Biochemist: The target is the cupin type-2 domain-containing protein from leotiomyceta, and the binder is a small helical protein.

Target sequence: MEIPTDQPTEVVVLPANYTSVNPPESFSDSRRGELTWHTLFSTPSTPTSDMSAGIAVCPPRTGRLHQHRHAQAEIYYILEGRGTVAVNGVEHPVEKGCAMFIPGDADHAVINDSEDELKWLYVFPTGAFTDVHYMFSHEAEKAS

Starting binder sequence: GFDYDALPSPERQALARALFAAGDEARAEGLSNGEIVLRLARVFVEASKGLSADEQREVLLRFLDQYSREHEFGAPAEGQLIREIQLLQ

Computed backbone of the complex, before any changes:
Amino acid sequence: MEIPTDQPTEVVVLPANYTSVNPPESFSDSRRGELTWHTLFSTPSTPTSDMSAGIAVCPPRTGRLHQHRHAQAEIYYILEGRGTVAVNGVEHPVEKGCAMFIPGDADHAVINDSEDELKWLYVFPTGAFTDVHYMFSHEAEKAS
Amino acid sequence: GFDYDALPSPERQALARALFAAGDEARAEGLSNGEIVLRLARVFVEASKGLSADEQREVLLRFLDQYSREHEFGAPAEGQLIREIQLLQ
Repeated sequence: MEIPTDQPTEVVVLPANYTSVNPPESFSDSRRGELTWHTLFSTPSTPTSDMSAGIAVCPPRTGRLHQHRHAQAEIYYILEGRGTVAVNGVEHPVEKGCAMFIPGDADHAVINDSEDELKWLYVFPTGAFTDVHYMFSHEAEKAS
Repeated sequence: GFDYDALPSPERQALARALFAAGDEARAEGLSNGEIVLRLARVFVEASKGLSADEQREVLLRFLDQYSREHEFGAPAEGQLIREIQLLQ
């Protein structure tokens, strides 16, 4: 039975060393933050659909994802370290094992003042990470 | 539009022109931002041969700043473009 080519039919498994052997993504503009990430699943890079996901790393003491929002809701799962996730101005301490649901259009930021890396899985309900339009607070102020 | 004359050499201007042309063509074809990223990365690597890393970075950053303002080509696409360029180089 053949399914249309625009709909995935196979499981996708990335190797366990994926994030250690591939270069990370980063922002070109430090006003957006100081962090790196690896996209794990996203069209067109992977033959997947409906969801996208990646792993983000905030370095010790200086790691930041500055305040931003996007239309999509998002899940965070903290893989390593500890830090703070601010959502709509309310600070939520997080540590390894914490899970967060961040509503669509909520302003949020990640802060790592700790001595260790803060690492988390993020998941979006759209198959292409490039469809997620990040609106950083400093960019919204400039546009107004 | 983009001010090509603000770039200090013909080689940097040519790279910028190649990037905007590729991006415009990809959009006219109806490609998604993810597909545009892949197209731009290939064009960047080919058209940037002979430029230093600093020159390449200058043009790329100016391109991204203007292109994101003209289109919904946001931070995820920018990050992926940078990564795709690294993978191809």

Every structure and every change in binding discussed here comes from a prediction model's own scoring, and none of it has been measured in a lab. The first step makes three substitutions: Gly34 to Ser and Glu35 to Asp in helix 2, and Glu78 to Ser in helix 4. How does the trio fare?

Structural biologist: Predicted binding is strongly reduced, so the starting design remains the parent sequence. In that parent, the binder's Glu78 forms a salt bridge with the target's Arg32, Gly34 makes a hydrogen bond through its own backbone to the target's Thr130, and Glu35 lies at the edge of the target's Pro44. With all three changed, the model can't place the binder reliably, so no new contacts can be read. Serine has no charge to offer Arg32, which probably contributes, but the three effects can't be separated.

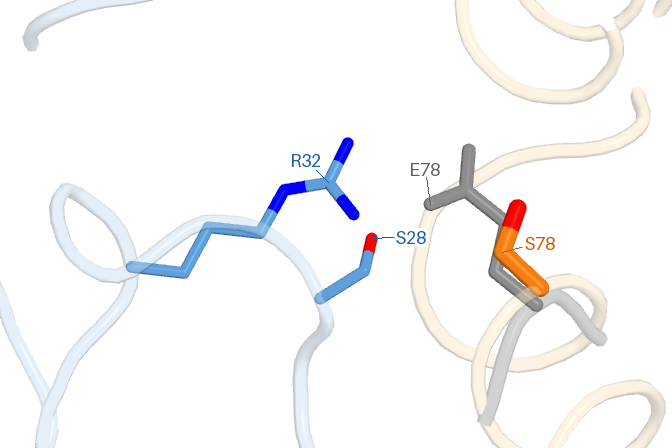
Glu78 to Ser, with the old side chain in gray, the new one in orange and the target's Ser28 and Arg32 in blue, laid onto the earlier design's pose. Dashes in these pictures mark polar contacts in a single prediction; a bond that most other predictions lack is treated as absent in the text.

Biochemist: The next step is a single substitution in helix 4, Gln80 to Phe. What does it do?

Structural biologist: It ranks better, and Phe80 joins the parent sequence. Gln80 makes a hydrogen bond to the target's Thr39. Phe80 gives that up and lies against the target's Pro44 and Thr130 instead. Nearby, the binder's Asn33 gains a hydrogen bond to the backbone of Thr130 and packs against the same residue. A likely reason is that a large aromatic ring buries more surface here than a polar side chain does.

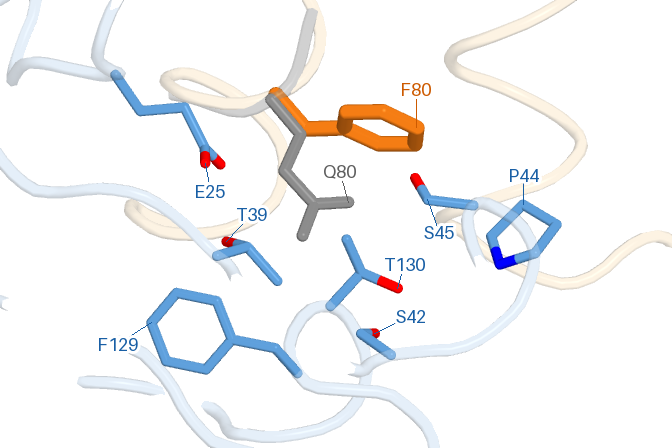
Gln80 to Phe, shown with target residues including Thr39, Pro44, Phe129 and Thr130.

Biochemist: Now Gly34 to Phe and Glu35 to Met in helix 2 are combined with Arg83 to Gln in helix 4.

Structural biologist: By the model, this version is much less likely to bind, and the parent sequence stands. Arg83 in the parent reaches the target's loop, with its side chain hydrogen-bonded to the backbone of Pro23 and packed against Glu25. Gly34 still supplies its backbone hydrogen bond to Thr130, and Glu35 only grazes Pro44. The variant has no dependable pose. Glutamine lacks arginine's positive charge, which may matter beside Glu25, though the step can't single out that change.

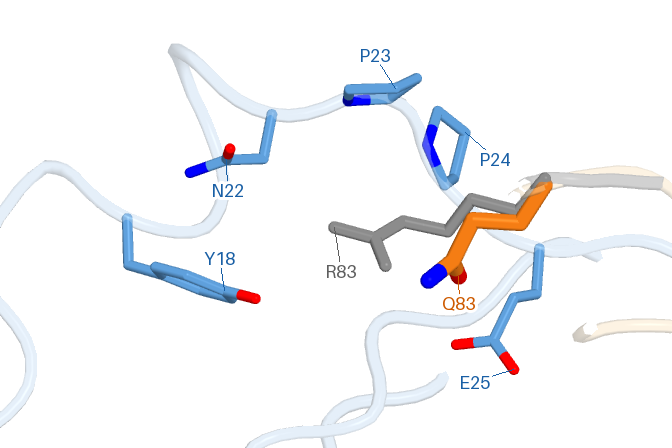
Arg83 to Gln, laid onto the earlier design's pose, with the target's Tyr18, Asn22, Pro23, Pro24 and Glu25.

Biochemist: Position 78 comes up again, this time alone: Glu78 to Gln.

Structural biologist: Predicted binding is weaker, and glutamate is kept. The two side chains are nearly the same size, and the model still places the binder with confidence. What changes is the interaction with the target's Arg32: a salt bridge becomes a hydrogen bond without the opposing charge. Since nothing else is altered, the lost negative charge is the probable cause.

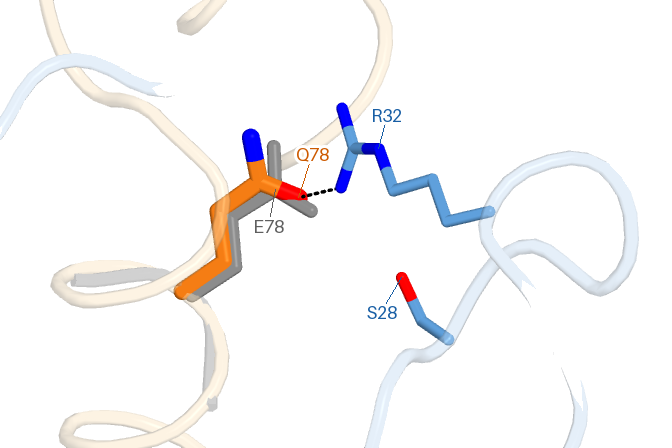
Glu78 to Gln, with the target's Ser28 and Arg32.

Biochemist: The next step touches three regions: Leu38 to Ala in helix 2, Glu72 to Asp in the loop before helix 4, and Ala75 to Gly in helix 4.

Structural biologist: The set is far inferior by the score, so none of it is carried forward. Leu38 packs against the target's Pro44, and Ala38 makes no lasting contact. Ala75 sits on the target's Phe27 and Arg32, whereas Gly75 hardly meets them. Asp72 does gain a hydrogen bond and packing with His133, and Arg83 trades its hydrogen bond to the backbone of Pro23 for a salt bridge with Glu25. Those gains evidently don't compensate. The smaller side chains at 38 and 75 probably leave less surface in contact, but their shares are unknown.

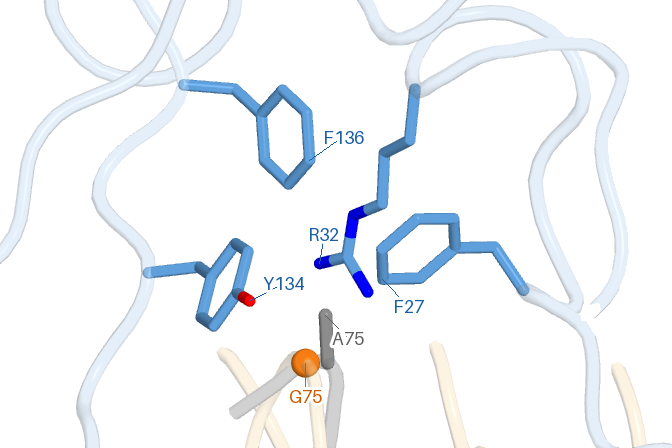
Ala75 to Gly, with the target's Phe27, Arg32, Tyr134 and Phe136.

Biochemist: Three substitutions now fall within helix 4: Phe80 to Leu, Ile82 to Phe and Arg83 to Phe.

Structural biologist: Predicted binding drops sharply, and the parent sequence is retained. Before the change, Phe80 covers Pro44 and Thr130, Ile82 rests on the target's Ser28, and Arg83 holds the backbone of Pro23 while packing on Glu25. Afterwards the model finds no trustworthy arrangement. Phenylalanine at 83 can't provide a positive charge near Glu25, a plausible part of the loss, but three contact residues change at once.

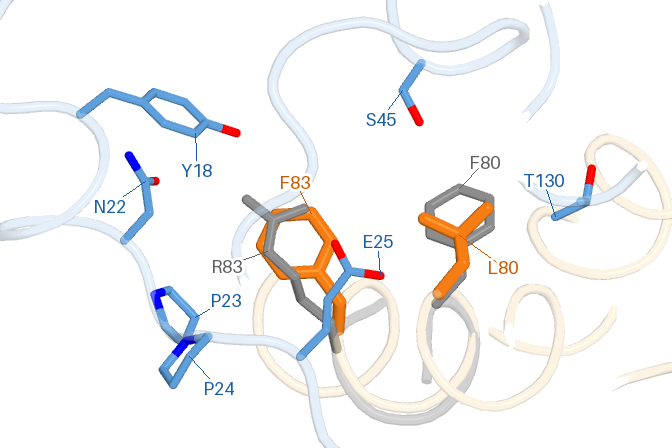
Arg83 to Phe and Phe80 to Leu, with target residues including Pro23, Glu25, Ser45 and Thr130.

Biochemist: What about Leu38 to Phe in helix 2, together with Glu78 to Val and Arg83 to Val in helix 4?

Structural biologist: This combination ranks much worse and is dropped. The parent's Leu38 packs on Pro44, Glu78 pairs with Arg32, and Arg83 engages Pro23 and Glu25. Both valines are uncharged, so the salt bridge at 78 can't form, and the positive charge at 83 is gone. That is a reasonable explanation for the lack of a reliable pose, although the part played by Phe38 is hidden.

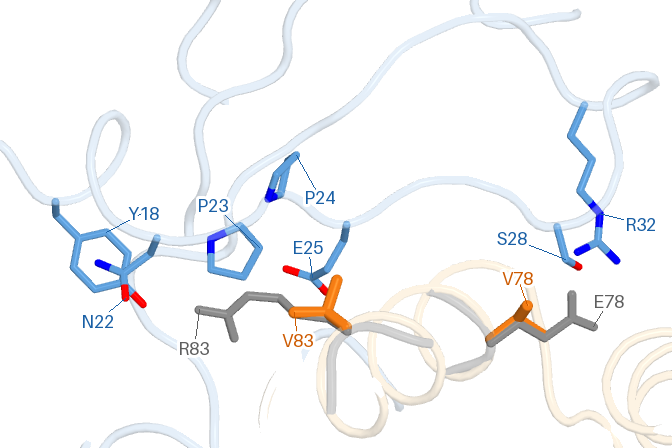
Arg83 to Val and Glu78 to Val, laid onto the earlier design's pose, with target residues including Pro23, Glu25 and Arg32.

Biochemist: Position 78 is then tested by itself with a greasy side chain: Glu78 to Ile.

Structural biologist: The model considers this variant far less likely to bind, and Glu78 stays. Its salt bridge with the target's Arg32 has no counterpart in isoleucine, and no confident placement emerges. A hydrophobic side chain facing a positive charge is probably a poor match. This is a lone substitution, so the result belongs to position 78.

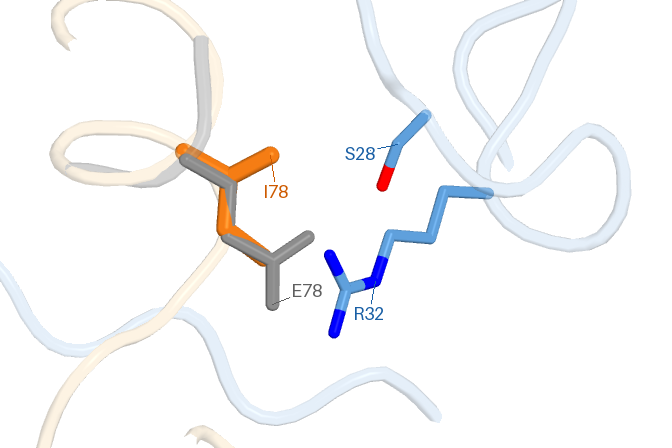
Glu78 to Ile, laid onto the earlier design's pose, with the target's Ser28 and Arg32.

Biochemist: Another single substitution follows in helix 4, Pro76 to Phe.

Structural biologist: Much weaker binding is predicted, and proline remains in the parent sequence. Pro76 packs against two aromatic residues of the target, Phe129 and Tyr134. One might expect another aromatic to suit them, yet the model can't settle Phe76 into a dependable pose. The likeliest problem is size, as phenylalanine is much bulkier than proline.

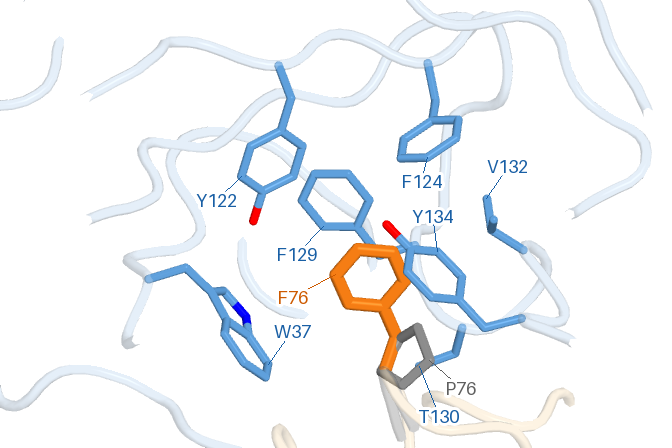
Pro76 to Phe, with target residues including Trp37, Phe129, Val132 and Tyr134.

Biochemist: Next come Leu38 to Met in helix 2, and Ala75 to Val and Gln86 to Phe in helix 4.

Structural biologist: The trio is heavily disfavored, and the parent sequence is unchanged. It alters three packing residues: Leu38 on Pro44, Ala75 on Phe27 and Arg32, and Gln86 on Pro23. The variant's own contacts can't be trusted, so they don't explain the result, nor do they show which substitution does the harm.

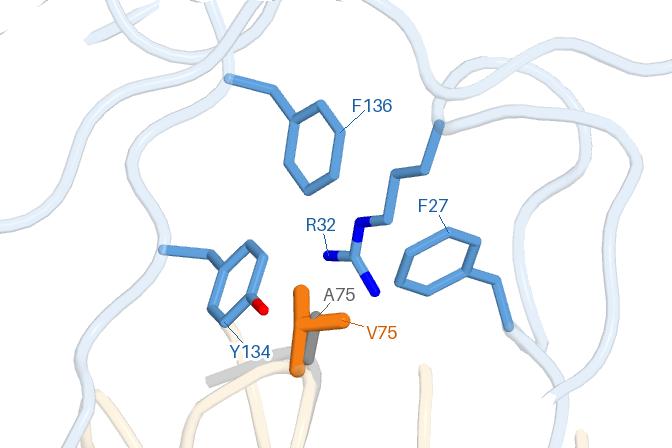
Ala75 to Val, with the target's Phe27, Arg32, Tyr134 and Phe136.

Biochemist: The following step joins Leu64 to Met in helix 3 with Pro76 to Asp and Phe80 to Met in helix 4.

Structural biologist: It is far inferior by the score, so Leu64, Pro76 and Phe80 all remain. Leu64 has no steady contact with the target. Pro76 packs on Phe129 and Tyr134, and Phe80 on Pro44 and Thr130. No convincing pose replaces them. Aspartate places a negative charge where a nonpolar side chain met two aromatics, which may be unfavorable, but the loss of the ring at 80 is mixed in with it.

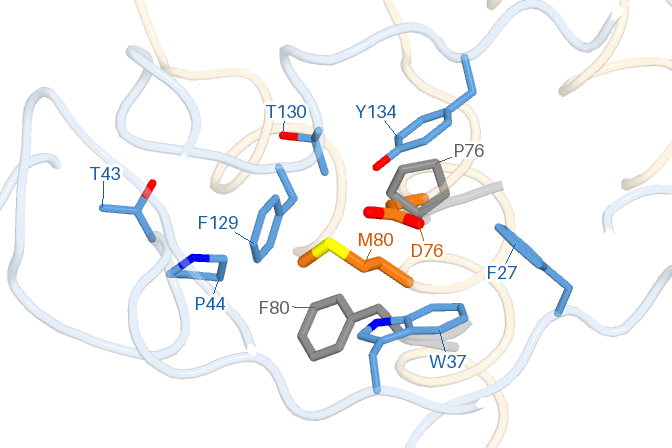
Pro76 to Asp and Phe80 to Met, with target residues including Trp37, Pro44, Phe129, Thr130 and Tyr134.

Biochemist: Three more helix 4 substitutions arrive together: Ala75 to Pro, Gly79 to Ala and Ile82 to Tyr.

Structural biologist: Predicted binding is improved, and all three enter the parent sequence. Ala75 touches Phe27 and Arg32. Pro75 keeps both and adds the target's Tyr134 and Phe136. Gly79 has only marginal contact with Glu25, Ser26 and Trp37, while Ala79 packs squarely on Trp37. Tyr82 stays on Ser28, as Ile82 did. The extra nonpolar surface at 75 and 79 probably helps, though no test separates the three.

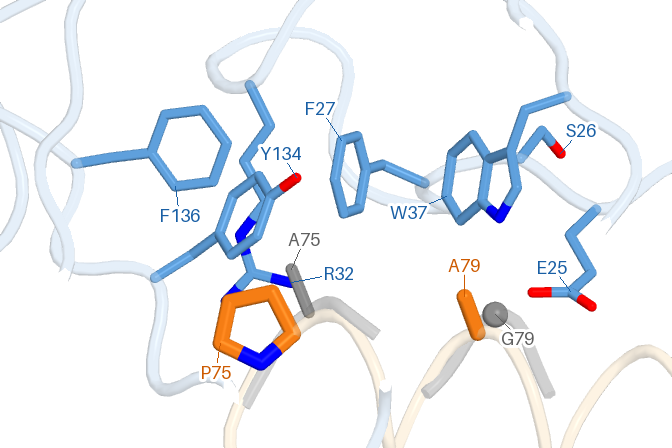
Ala75 to Pro and Gly79 to Ala, with target residues including Phe27, Arg32, Trp37, Tyr134 and Phe136.

Biochemist: With those in place, helix 4 receives Pro76 to Val, Arg83 to Glu and Leu87 to Trp.

Structural biologist: This version ranks far worse, and none of its substitutions is kept. Pro76 covers Phe129 and Tyr134, Arg83 contacts Pro23 and Glu25, and Leu87 also packs on Pro23. The model offers no reliable substitute for these contacts. Glu83 would bring a negative charge toward the target's own Glu25, so repulsion is a fair suspicion, with the other two effects unresolved.

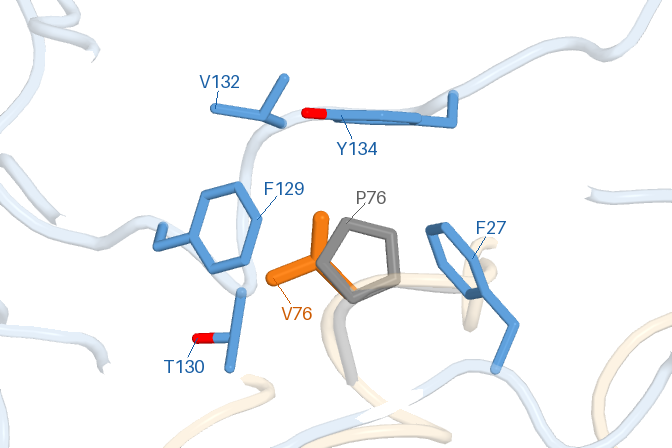
Pro76 to Val, laid onto the earlier design's pose, with the target's Phe27, Phe129, Thr130, Val132 and Tyr134.

Biochemist: Now Glu35 to Asp and Leu38 to Asp in helix 2 are paired with Glu72 to Phe in the loop.

Structural biologist: A large loss of binding is predicted, so the parent sequence holds. Leu38 packs on Pro44, Glu35 barely reaches that same proline, and Glu72 has no stable contact. The new side chains can't be placed with confidence. Charged Asp38 is probably a poor replacement for a greasy leucine against proline, but it isn't tested alone.

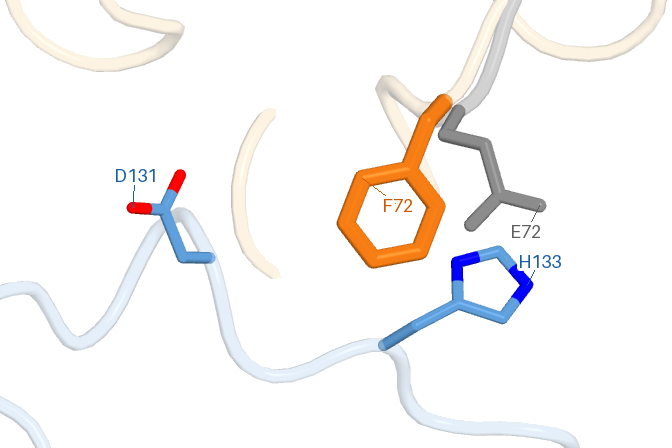
Glu72 to Phe, laid onto the earlier design's pose, with the target's Asp131 and His133.

Biochemist: The next set is Glu72 to Lys in the loop, with Glu78 to Pro and Tyr82 to Pro in helix 4.

Structural biologist: By the model, binding becomes much less likely, and the set is rejected. Glu72 lacks a steady partner, but Glu78 holds Arg32 and Tyr82 packs on Ser28. Once again the pose is unreliable. Proline can't form the salt bridge at 78, which probably contributes, while the share due to the other two is unclear.

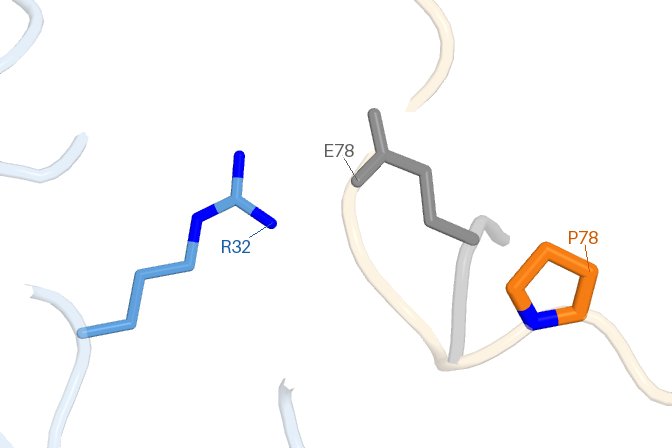
Glu78 to Pro, laid onto the earlier design's pose, with the target's Arg32.

Biochemist: Glu72 to Asp returns, this time on its own.

Structural biologist: Predicted binding is essentially unchanged, so the parent sequence keeps glutamate. Asp72 packs on the target's His133, where Glu72 has no steady contact. The additional contact brings no clear benefit, and the contacts don't say why.

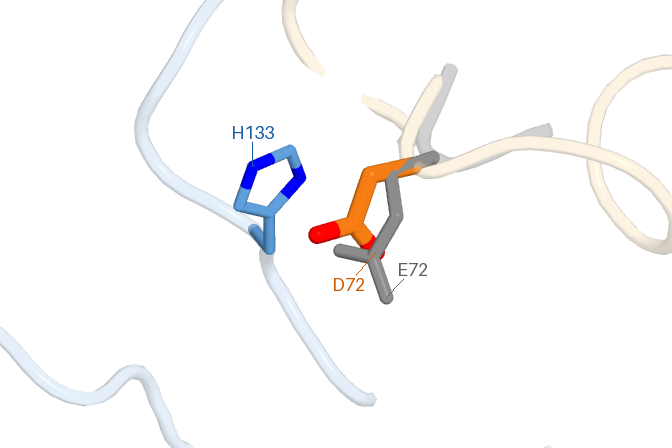
Glu72 to Asp, with the target's His133.

Biochemist: Another step combines Pro8 to Asp in a loop, Arg57 to Asp in helix 3 and Pro76 to Asn in helix 4.

Structural biologist: This trio is superior by the score, and all three substitutions are carried forward. Asn76 still packs on Phe129 and Tyr134, and its side chain adds hydrogen bonds to the backbone of Phe129 and Val132. Positions 8 and 57 have no steady target contact before or after. Asn33 loses its packing on Thr130. The new hydrogen bonds of a compact, polar side chain are a likely source of the gain, but the other two substitutions can't be ruled out.

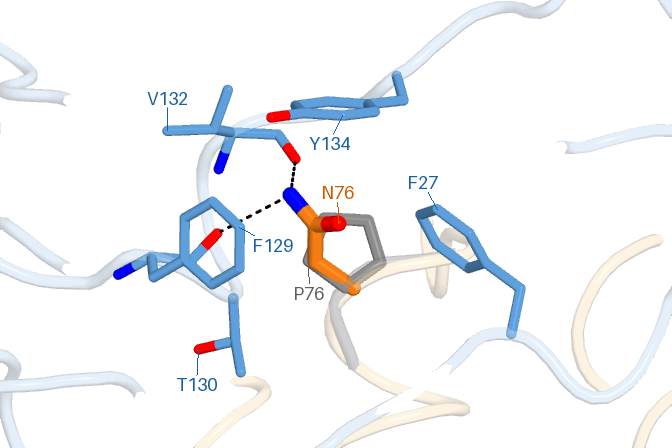
Pro76 to Asn, with the target's Phe27, Phe129, Thr130, Val132 and Tyr134.

Biochemist: Which sequence is best overall?

Structural biologist: It is this latest version, which ranks far better than the starting design and has a confidently predicted interface.

Final binder sequence: GFDYDALDSPERQALARALFAAGDEARAEGLSNGEIVLRLARVFVEASKGLSADEQDEVLLRFLDQYSREHEFGPNAEAFLYREIQLLQ

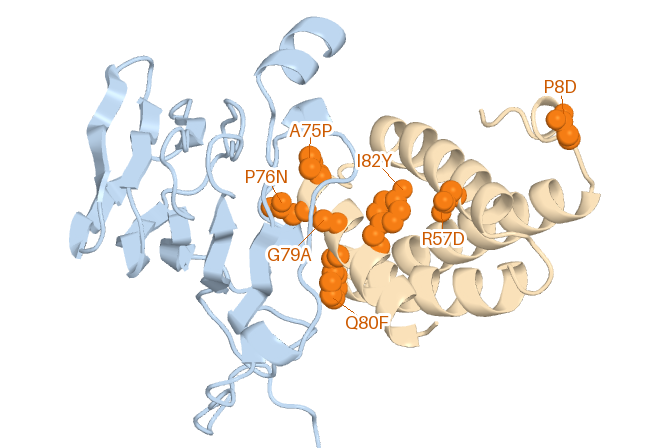
The whole final complex, with the target in pale blue, the binder in pale orange and the side chains that differ from the start as orange spheres.

Biochemist: What, then, does this target want from a binder?

Structural biologist: The predictions favor a helix 4 that matches each patch of the target in turn. Position 78 needs a negative charge for Arg32. Glutamine and isoleucine fail there even alone, and serine, valine and proline fail in company. Position 83 seems to want arginine for Pro23 and Glu25, since glutamine, phenylalanine, valine and glutamate all appear in losing sets, though never alone.

Position 80 favors phenylalanine against Pro44 and Thr130. It beats glutamine directly, while leucine and methionine occur only in losing combinations. Position 76 suits a compact, uncharged side chain, best of all asparagine, which can also hydrogen-bond to the target's backbone. Phenylalanine is clearly disfavored there, and aspartate and valine are doubtful. Pro75, Ala79 and Tyr82 succeed as a group, covering Phe27, Trp37 and Ser28 among others, so their separate merits remain open.

In helix 2, the safest choice is to keep Leu38 on Pro44 and Gly34 with its backbone hydrogen bond to Thr130, as every set that changes either one loses. Gln86 and Leu87 are likewise best left on Pro23. Position 72 tolerates aspartate but gains nothing clear from it. Above all, avoid removing the charge at 78 or crowding position 76, the two warnings that single substitutions support most firmly.